Trial notes on a 69-residue minibinder for a bacterial HTH merR-type domain-containing protein

The target was an HTH merR-type domain-containing protein from Bacteria.
Target sequence: MSTEPLSIGSLAKATGTKVETIRYYESIGLLAAPARTKNNYRAYTPQHLARLSFIRRARALGFSIDQVQELLELADQKDISCKAVDAIAREHLAEIDRKLRDLNTLRFELSNVIVQCGHGTISECRIIETLAPDSATFR
Starting binder sequence: RNLEGLSPSEKRRYMQRFVDEVLFDPESSLSDDALAFELAAAFLEEQGIDAKLAAFFRREARELRERAQ

A model of the two together, with the target as the first chain:
């Protein structure tokens, strides 16, 4: 009883994580099962907070939950391999680079469609033309 | 990607990703989260994969549905 444990609500608030997400991460082993209080409430430690914060930060950077699990498994090993962590990070960077290229292409296409927009009919509007299915003319 | 070509462990991981993507969204409603759990549970049950995880998803969905009322 030296320190008050964090409730699931406090942990959720501290990390910006919904309660059901915390329970889910416990169920799949990403977060260790917490001890229980006398009243059978979950009692979370600073280690739980640090681990959940890591998960949230990695997810915010775009790592999939599978990649986060891989990173945590590596971090849980006492002799962490920098090569394994580097490989995961490089794979994710390649995914980010692909998404950046796709977004740049979309931005360029929209810019061109907007510049060309100004005709009087829906069938002549480049925005509508760009969004219309190939097999069907929107007009 | 087509799910029919995946191993049982890959199918389970796909459902875990699906659930996580919904739960990660801070704007998702209790009903959205419950639906995600229900859909994932139904898939796992239909495929005969990881009955323990499917039961967990069903319990969580039930609790969320009760809170939403």
């Amino acid at each position: 009883m030296s320190t008050e444990p964090l409730s699931i609500g406090s942990l959720a608030k501290a990390t910006g994580t919904k309660v059901e997400t915390i329970r889910y991460y416990e169920s799949i082993g990403l977060l260790a099962a917490p001890a229980r209080t006398k009243n059978n409430y979950r009692a979370y430690t600073p280690q739980h907070l640090a681990r959940l914060s890591f998960i949230r930060r990695a997810r915010a950077l775009g790592f999939s939950i599978d990649q986060v699990q891989e990173l945590l498994e590596l971090a849980d090993q006492k002799d962490i391999s920098c090569k394994a962590v580097d490989a995961i990070a490089r794979e994710h960077l390649a995914e980010i680079d692909r998404k950046l290229r796709d977004l740049n292409t979309l931005r360029f296409e929209l810019s061109n469609v907007i510049v060309q927009c100004g005709h009087g009919t829906i069938s002549e509007c480049r925005i509508i033309e760009t969004l219309a299915p190939d097999s069907a003319t929107f007009r | 990607r087509n799910l029919e070509g995946l191993s049982p462990s890959e199918k389970r991981r796909y459902m875990q990703r699906f659930v996580d993507e919904v739960l990660f969204d801070p704007e998702s409603s209790l009903s959205d989260d419950a639906l995600a759990f229900e859909l994932a549970a139904a898939f796992l049950e239909e495929q005969g994969i990881d009955a323990k995880l499917a039961a967990f998803f069903r319990r969580e969905a039930r609790e969320l549905r009760e809170r939403a009322q």
No binding was measured for these notes: the structures and the outcomes alike were computed, and every effect described is a prediction.

Trial 1 combined two mutations on the starting design, V19→F in helix 1 and E60→W in helix 3. V19 had packed against the target's Y24, while E60 had lain along the target's R23 and formed a salt bridge with it. The pair was predicted to make the binder less sticky toward the target, so the baseline stayed as it was. The model did not settle on a dependable pose, so no new contacts could be read. A likely factor is that tryptophan carries no charge to pair with R23, though the larger side chain at 19 may have contributed.

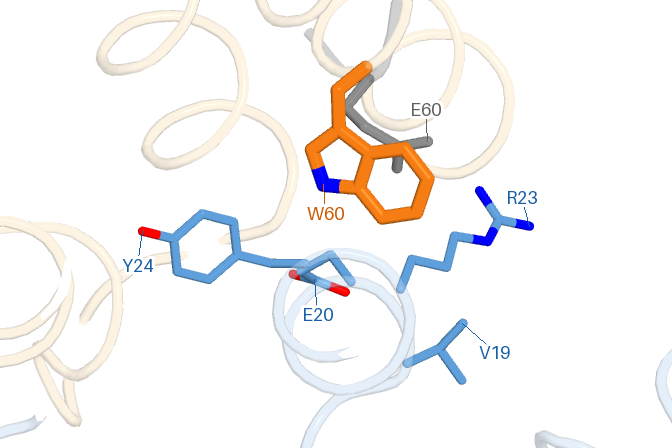
Close-up of E60→W laid onto the earlier design's pose, with the old side chain in gray, the new one in orange and the target's V19, E20, R23 and Y24 in blue. Dashes in these pictures mark polar contacts in a single prediction; the text counts only contacts that most of the models share.

Trial 2 was a single mutation, F24→L in helix 1. F24 had packed on the target's R59 and A60. In the F24→L variant, predicted recognition of the target was poorer, and the baseline was kept. The pose was again uncertain. Leucine is greasy too, but it is smaller and lacks the aromatic ring, which probably left R59 and A60 less well covered.

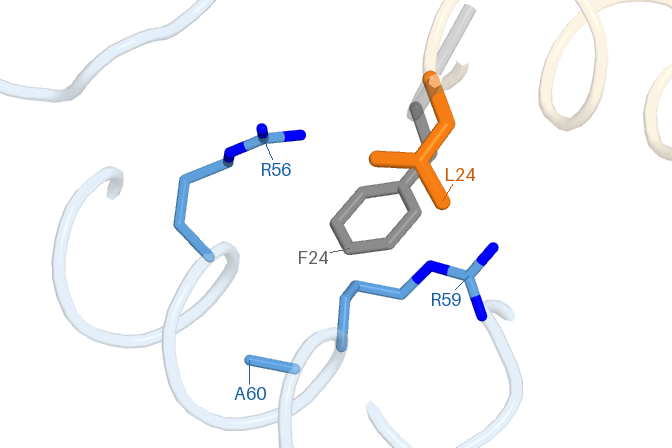
Close-up of F24→L with the target's R56, R59 and A60.

Trial 3 brought together D33→E in helix 2 with E60→R and L64→I in helix 3. D33 had paired with the target's K18 while sitting near the like-charged E20 of the target; E60 had held the target's R23; L64 had packed on the target's E20. For the binder carrying all three, the predicted association was disfavored relative to the baseline, which did not change. No reliable contacts came out of the model. The simplest suspect is E60→R, which would set a positive charge against the positive R23, but the trial did not separate the three.

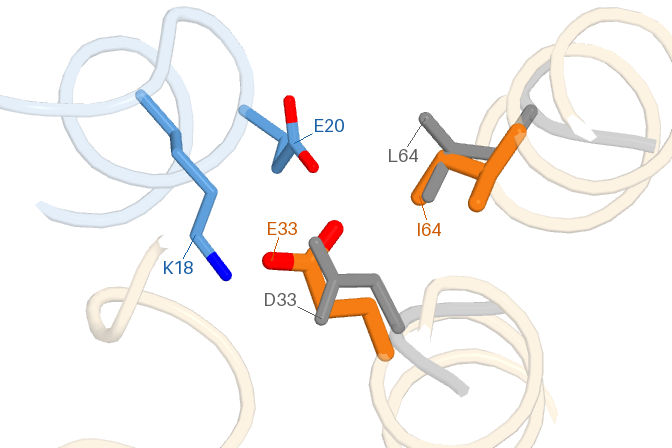
Close-up of D33→E and L64→I laid onto the earlier design's pose, with the target's K18 and E20.

Trial 4 tested F57→Q alone, in helix 3. F57 had packed on the target's Y24. The model suggested that this mutation left affinity for the target much higher than before, and the Q57 design became the baseline. Q57 itself made only slight contact with Y24. Elsewhere, the binder's Q16 and L53 now packed on the target's I28 and its F37 packed on Y24, while the backbone hydrogen bond from Q16 to Y24 was gone. Perhaps the less bulky, polar side chain allowed its neighbors to settle closer; the contacts fit that reading without proving it.

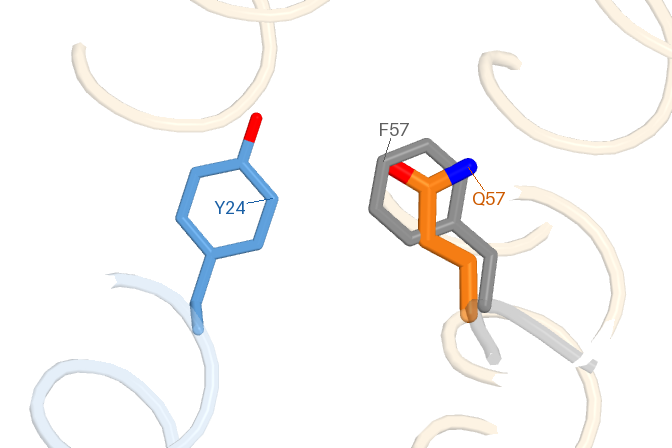
Close-up of F57→Q with the target's Y24.

Trial 5 joined E21→D in helix 1, S28→A in the loop after it, and L64→F in helix 3. E21 had formed a salt bridge with the target's R59, S28 a hydrogen bond with the target's K18, and L64 had packed on the target's E20. Applied to the baseline, the trio was predicted to disfavor binding strongly, and it was set aside. The interface could not be modelled with confidence. Alanine cannot make the side-chain hydrogen bond that serine can, and aspartate is a shorter acid than glutamate; either change may have cost something.

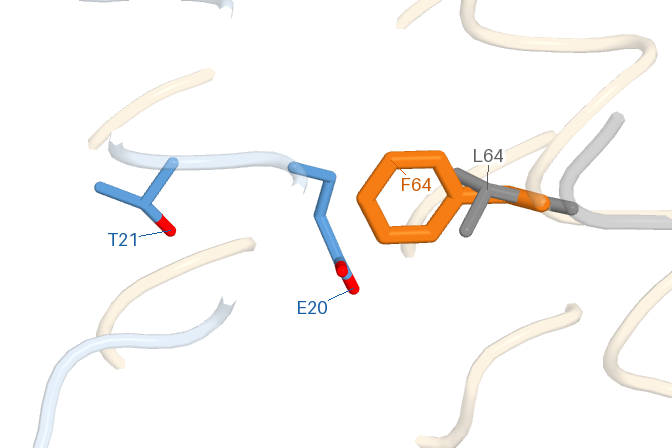
Close-up of L64→F laid onto the earlier design's pose, with the target's E20 and T21.

Trial 6 paired E21→T with L23→Q, both in helix 1. E21 had bridged to the target's R59. L23 had packed on the target's T21 and Y24, and its backbone had hydrogen-bonded to the target's K18. The double mutant was predicted to be far less sticky toward the target, and the baseline stood. No trustworthy pose emerged. Threonine has no charge to offer R59, and glutamine is a poorer greasy partner than leucine for Y24, so both changes probably hurt.

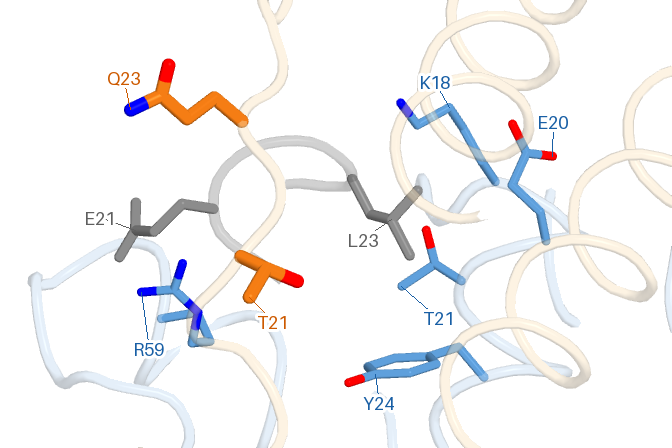
Close-up of L23→Q and E21→T laid onto the earlier design's pose, with the target's K18, E20, T21, Y24 and R59.

Trial 7 put L30→R in helix 2 together with L64→N in helix 3. L30 had only grazed the target's E20, and L64 had packed on that same residue. Predicted recognition of the target was much poorer in this variant, which was not carried forward. The pose was too uncertain to interpret. Arginine's charge is opposite to that of E20, so simple charge attraction does not account for the result; the smaller, polar asparagine at 64 may have been the weaker element.

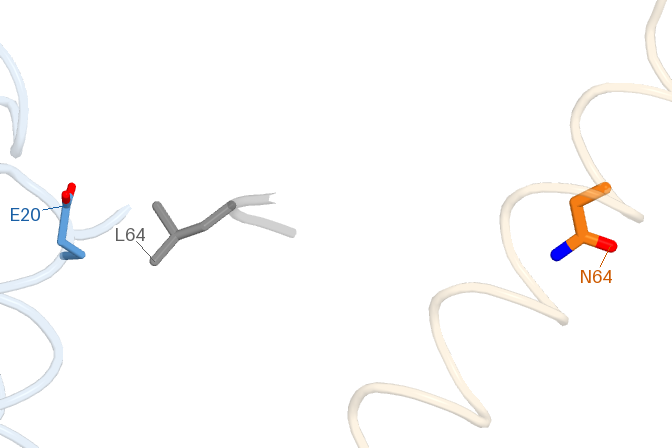
Close-up of L64→N laid onto the earlier design's pose, with the target's E20.

Trial 8 combined Q16→I in helix 1 with L30→D in helix 2. Q16 had packed on the target's I28, and L30 had lightly touched the target's E20. For the binder carrying both, the predicted association was favored over the baseline, and the two mutations were carried forward. I16 now packed on both Y24 and I28 of the target, and the binder's Q57 gained packing on Y24. D30, in contrast, sat close to E20, acid near acid. The greasy contacts of I16 probably helped, but the two changes were not tested apart.

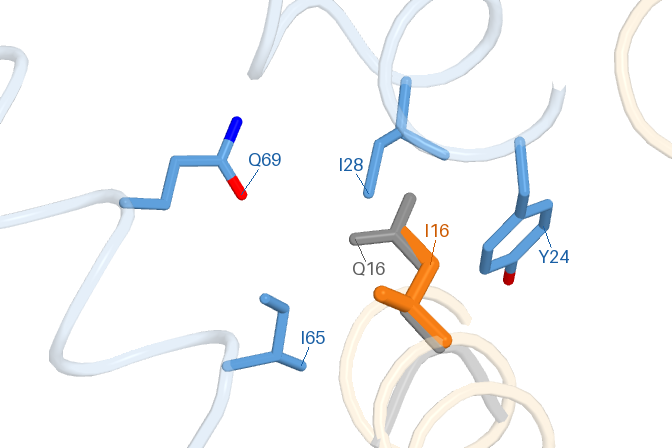
Close-up of Q16→I with the target's Y24, I28, I65 and Q69.

Trial 9 made three mutations: E21→Q in helix 1, D30→A in helix 2 and F56→H in helix 3. E21 had paired with the target's R59, D30 had sat near the like-charged E20, and F56 had packed on the target's R23, Y24 and S27. The model suggested that affinity for the target fell far below the baseline, which was retained. Q21 kept only a glancing contact with R59, A30 had no lasting contact, and H56 still packed on R23 and S27 but no longer on Y24. Losing the charge at 21 and the greasy ring at 56 likely outweighed any relief from removing D30.

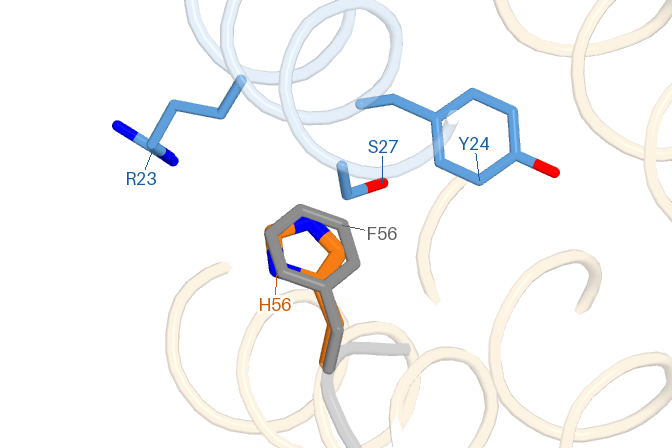
Close-up of F56→H with the target's R23, Y24 and S27.

Trial 10 changed one loop residue, P26→E. P26 had made no lasting contact with the target. The mutation was predicted to be binding-neutral, and the baseline was left alone. E26 made no lasting contact either, which fits a position away from the interface.

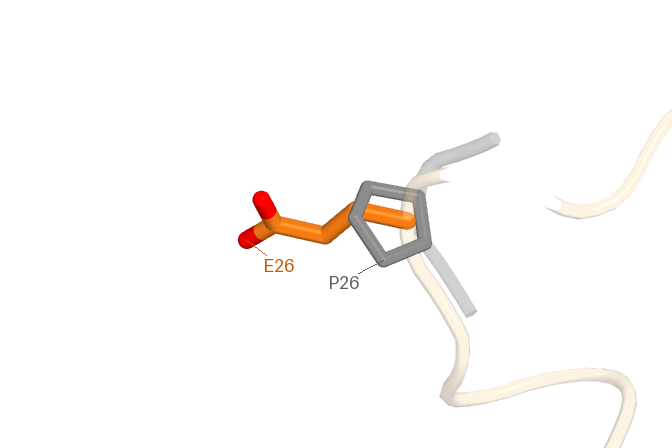
Close-up of P26→E, where no target residue is close enough to be drawn.

Trial 11 changed two helix 1 residues, D20→V and F24→W. D20 had hydrogen-bonded to the target's Y25, bridged to its R59 and packed on Y25 and I65. F24 had packed on the target's R56 and R59. The double mutant was predicted to be much less sticky toward the target, and the baseline remained. No firm pose was found. Valine can supply neither the charge nor the side-chain hydrogen bond of aspartate, a probable cause, while the bulk of tryptophan may have added to the trouble.

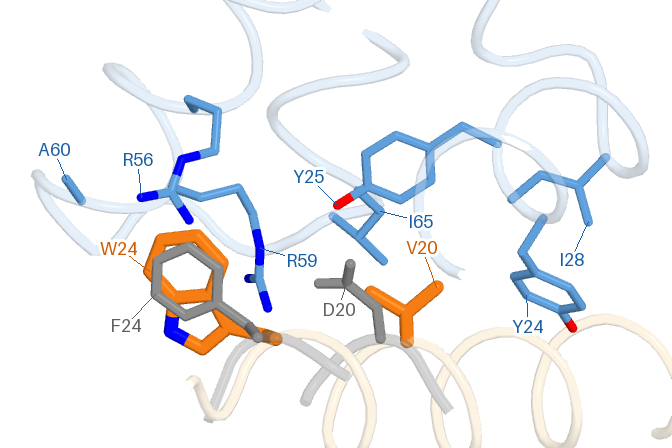
Close-up of D20→V and F24→W with the target's Y24, Y25, I28, R56, R59, A60 and I65.

Trial 12 placed two tyrosines, E21→Y in helix 1 and E63→Y in helix 3. E21 had formed its salt bridge with the target's R59, and E63 another with the target's R23. Predicted recognition of the target was far poorer, and neither mutation was kept. Both tyrosines merely brushed the arginines they faced, and the binder's L23 lost its packing on the target's T21. The likely reason is the loss of two negative charges opposite two positive ones.

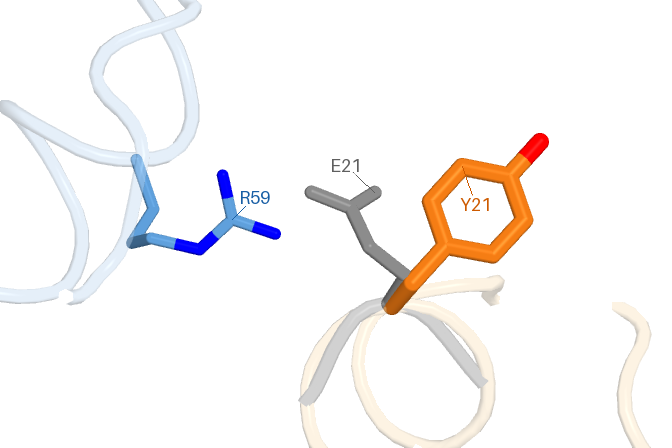
Close-up of E21→Y with the target's R59.

Trial 13 joined L23→V in helix 1 with F56→Y and L64→E in helix 3. L23 had packed on the target's T21 and Y24, with its backbone bonded to K18; F56 had packed on R23, Y24 and S27; L64 had just touched E20. The predicted association was strongly disfavored relative to the baseline, which carried on unchanged. The model gave no pose worth reading closely. E64 would bring a negative charge toward the target's negative E20, a plausible cost, though the other two changes could also have mattered.

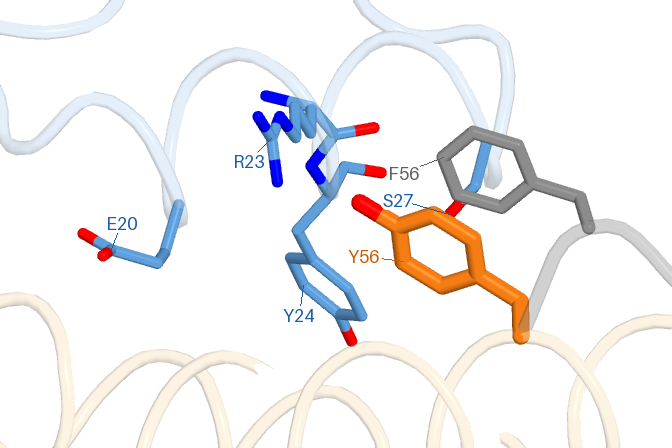
Close-up of F56→Y with the target's E20, R23, Y24 and S27.

Trial 14 combined I16→V and R17→S in helix 1 with S28→R in the loop. I16 had packed on the target's Y24 and I28, R17 had formed a salt bridge with the target's D66, and S28 had hydrogen-bonded to the target's K18. The model suggested that affinity for the target was lower than before, so the baseline was retained. V16 packed on Y24, I28 and I65, and its backbone bonded to Y24. The binder's R13 picked up a salt bridge with D66. Against this, S17 and R28 made only faint contacts, and the binder's L23 and Q57 lost their packing on T21 and Y24. Placing arginine near the positive K18 was probably unhelpful.

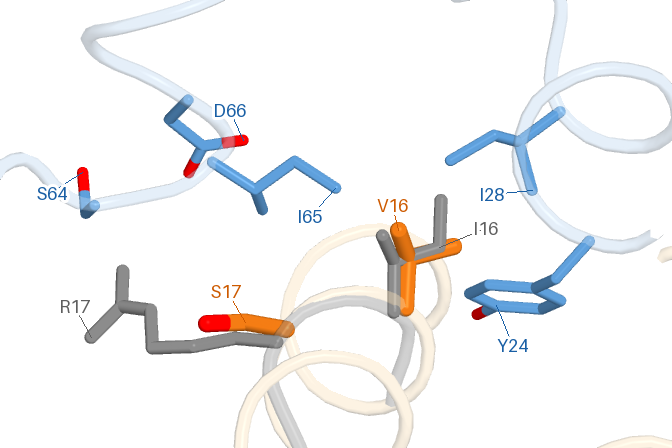
Close-up of I16→V and R17→S with the target's Y24, I28, S64, I65 and D66.

Trial 15 introduced two large aromatics into helix 1, I16→F and D20→W. I16 had packed on the target's Y24 and I28, and D20 had engaged Y25, R59 and I65. Applied to the baseline, the pair was predicted to disfavor binding by a wide margin, and it was dropped. The binding pose was left unresolved. Tryptophan at 20 gives up the charge that faced R59, and both new side chains are bulkier, so charge and crowding are each possible causes.

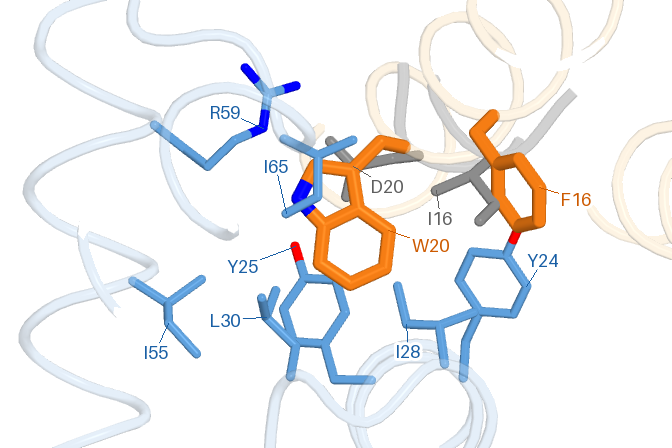
Close-up of D20→W and I16→F laid onto the earlier design's pose, with the target's Y24, Y25, I28, L30, I55, R59 and I65.

Trial 16 paired D25→T in the loop with L64→I in helix 3. The backbone of D25 had hydrogen-bonded to the target's K18, and L64 had lightly touched E20. The variant was predicted to be far less sticky toward the target, and the baseline stayed in place. T25 kept only a faint contact with K18, although I64 packed on E20. The lost backbone bond, and perhaps the lost negative charge near K18, may explain the drop.

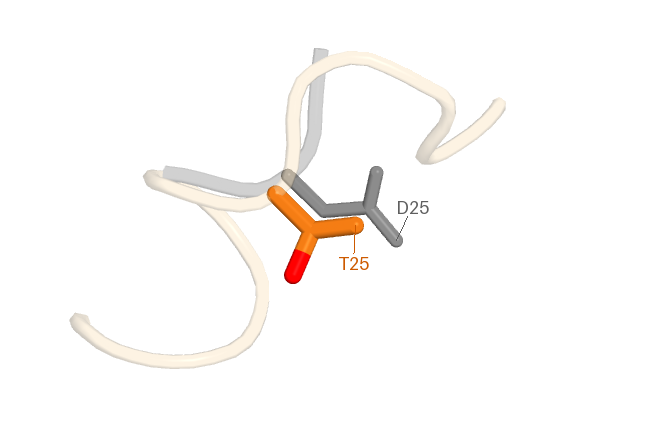
Close-up of D25→T, where no target residue is close enough to be drawn.

Trial 17 made three mutations, S29→T in the loop and L39→K and Q47→H in helix 2. None of the three original residues had a lasting contact with the target. Predicted recognition of the target was better, and all three were carried into the baseline. The new residues made no lasting contact either, so the contacts do not explain the gain. An indirect effect on the binder itself is possible, but nothing here identifies which mutation mattered.

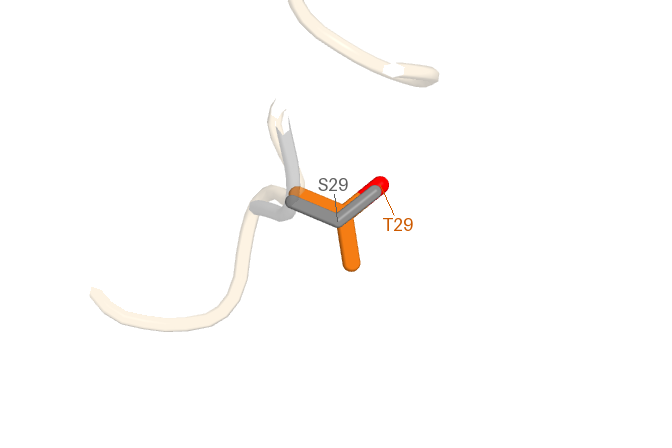
Close-up of S29→T, where no target residue is close enough to be drawn.

Trial 18 combined R17→N in helix 1 with F37→I in helix 2. By this point R17 packed on the target's S64, and F37 packed on its Y24. The predicted association was strongly disfavored relative to the baseline, and neither mutation was kept. N17 packed on I65 and hydrogen-bonded to both the backbone and the side chain of D66, yet I37 had no lasting contact. Losing the aromatic contact with Y24 probably cost more than the new polar contacts returned.

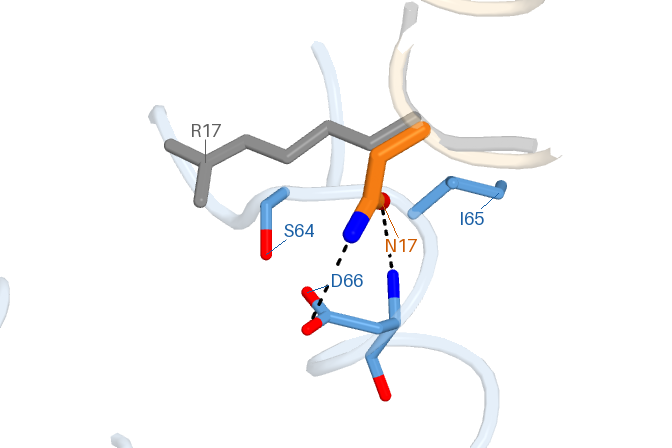
Close-up of R17→N with the target's S64, I65 and D66.

The best design overall was the one from trial 17, carrying Q16→I, L30→D, S29→T, L39→K, Q47→H and F57→Q. It was predicted to bind far better than the starting design, with a confidently modelled interface.
Final binder sequence: RNLEGLSPSEKRRYMIRFVDEVLFDPESTDSDDALAFEKAAAFLEEHGIDAKLAAFQRREARELRERAQ

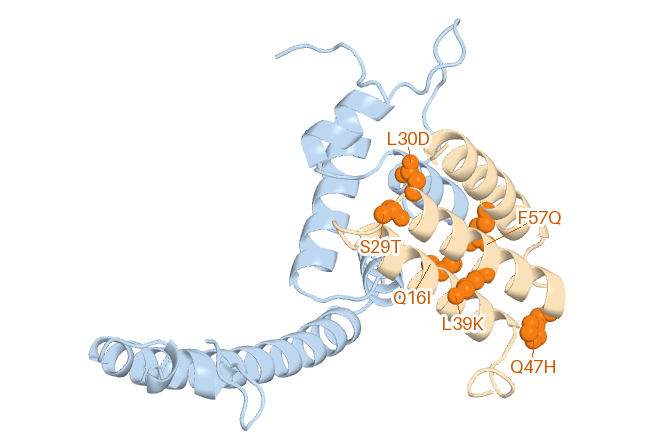
The whole final complex, with the target in pale blue, the binder in pale orange and the side chains that differ from the start shown as orange spheres.

The predictions favor a binder whose helix 1 offers this target both acids and greasy side chains. D20 and E21 face the target's R59, and D20 also bonds to Y25. Every replacement tried at either position lost heavily, even the shorter acid at 21, though always alongside another mutation. F24 covers R56 and R59; leucine there was worse on its own, and tryptophan fell in a losing pair. L23 suits T21 and Y24, and isoleucine at 16 suits I28, where valine and phenylalanine appeared only in losing combinations.

In helix 3, the predictions favor phenylalanine at 56 against R23, Y24 and S27, an acid at 60 for R23, and leucine at 64 beside E20. The alternatives tried at these positions all fell in losing combinations, so the cost of each is uncertain. The clearest single lesson is at 57, where glutamine was strongly preferred to phenylalanine: more aromatic surface near Y24 is not always better. F37 in helix 2 does appear to be a useful aromatic partner for Y24.

Around the target's K18, the predictions favor keeping D33, S28 and the backbone bond from L23. What seems best avoided is positive charge facing R23 or K18, the loss of acids facing R59, and oversized side chains in helix 1. D30 remains an open question, since it sits near the like-charged E20 in the best design. Position 26 seems free to vary, and the gain from 29, 39 and 47 shows that residues without target contacts can still matter in the predictions.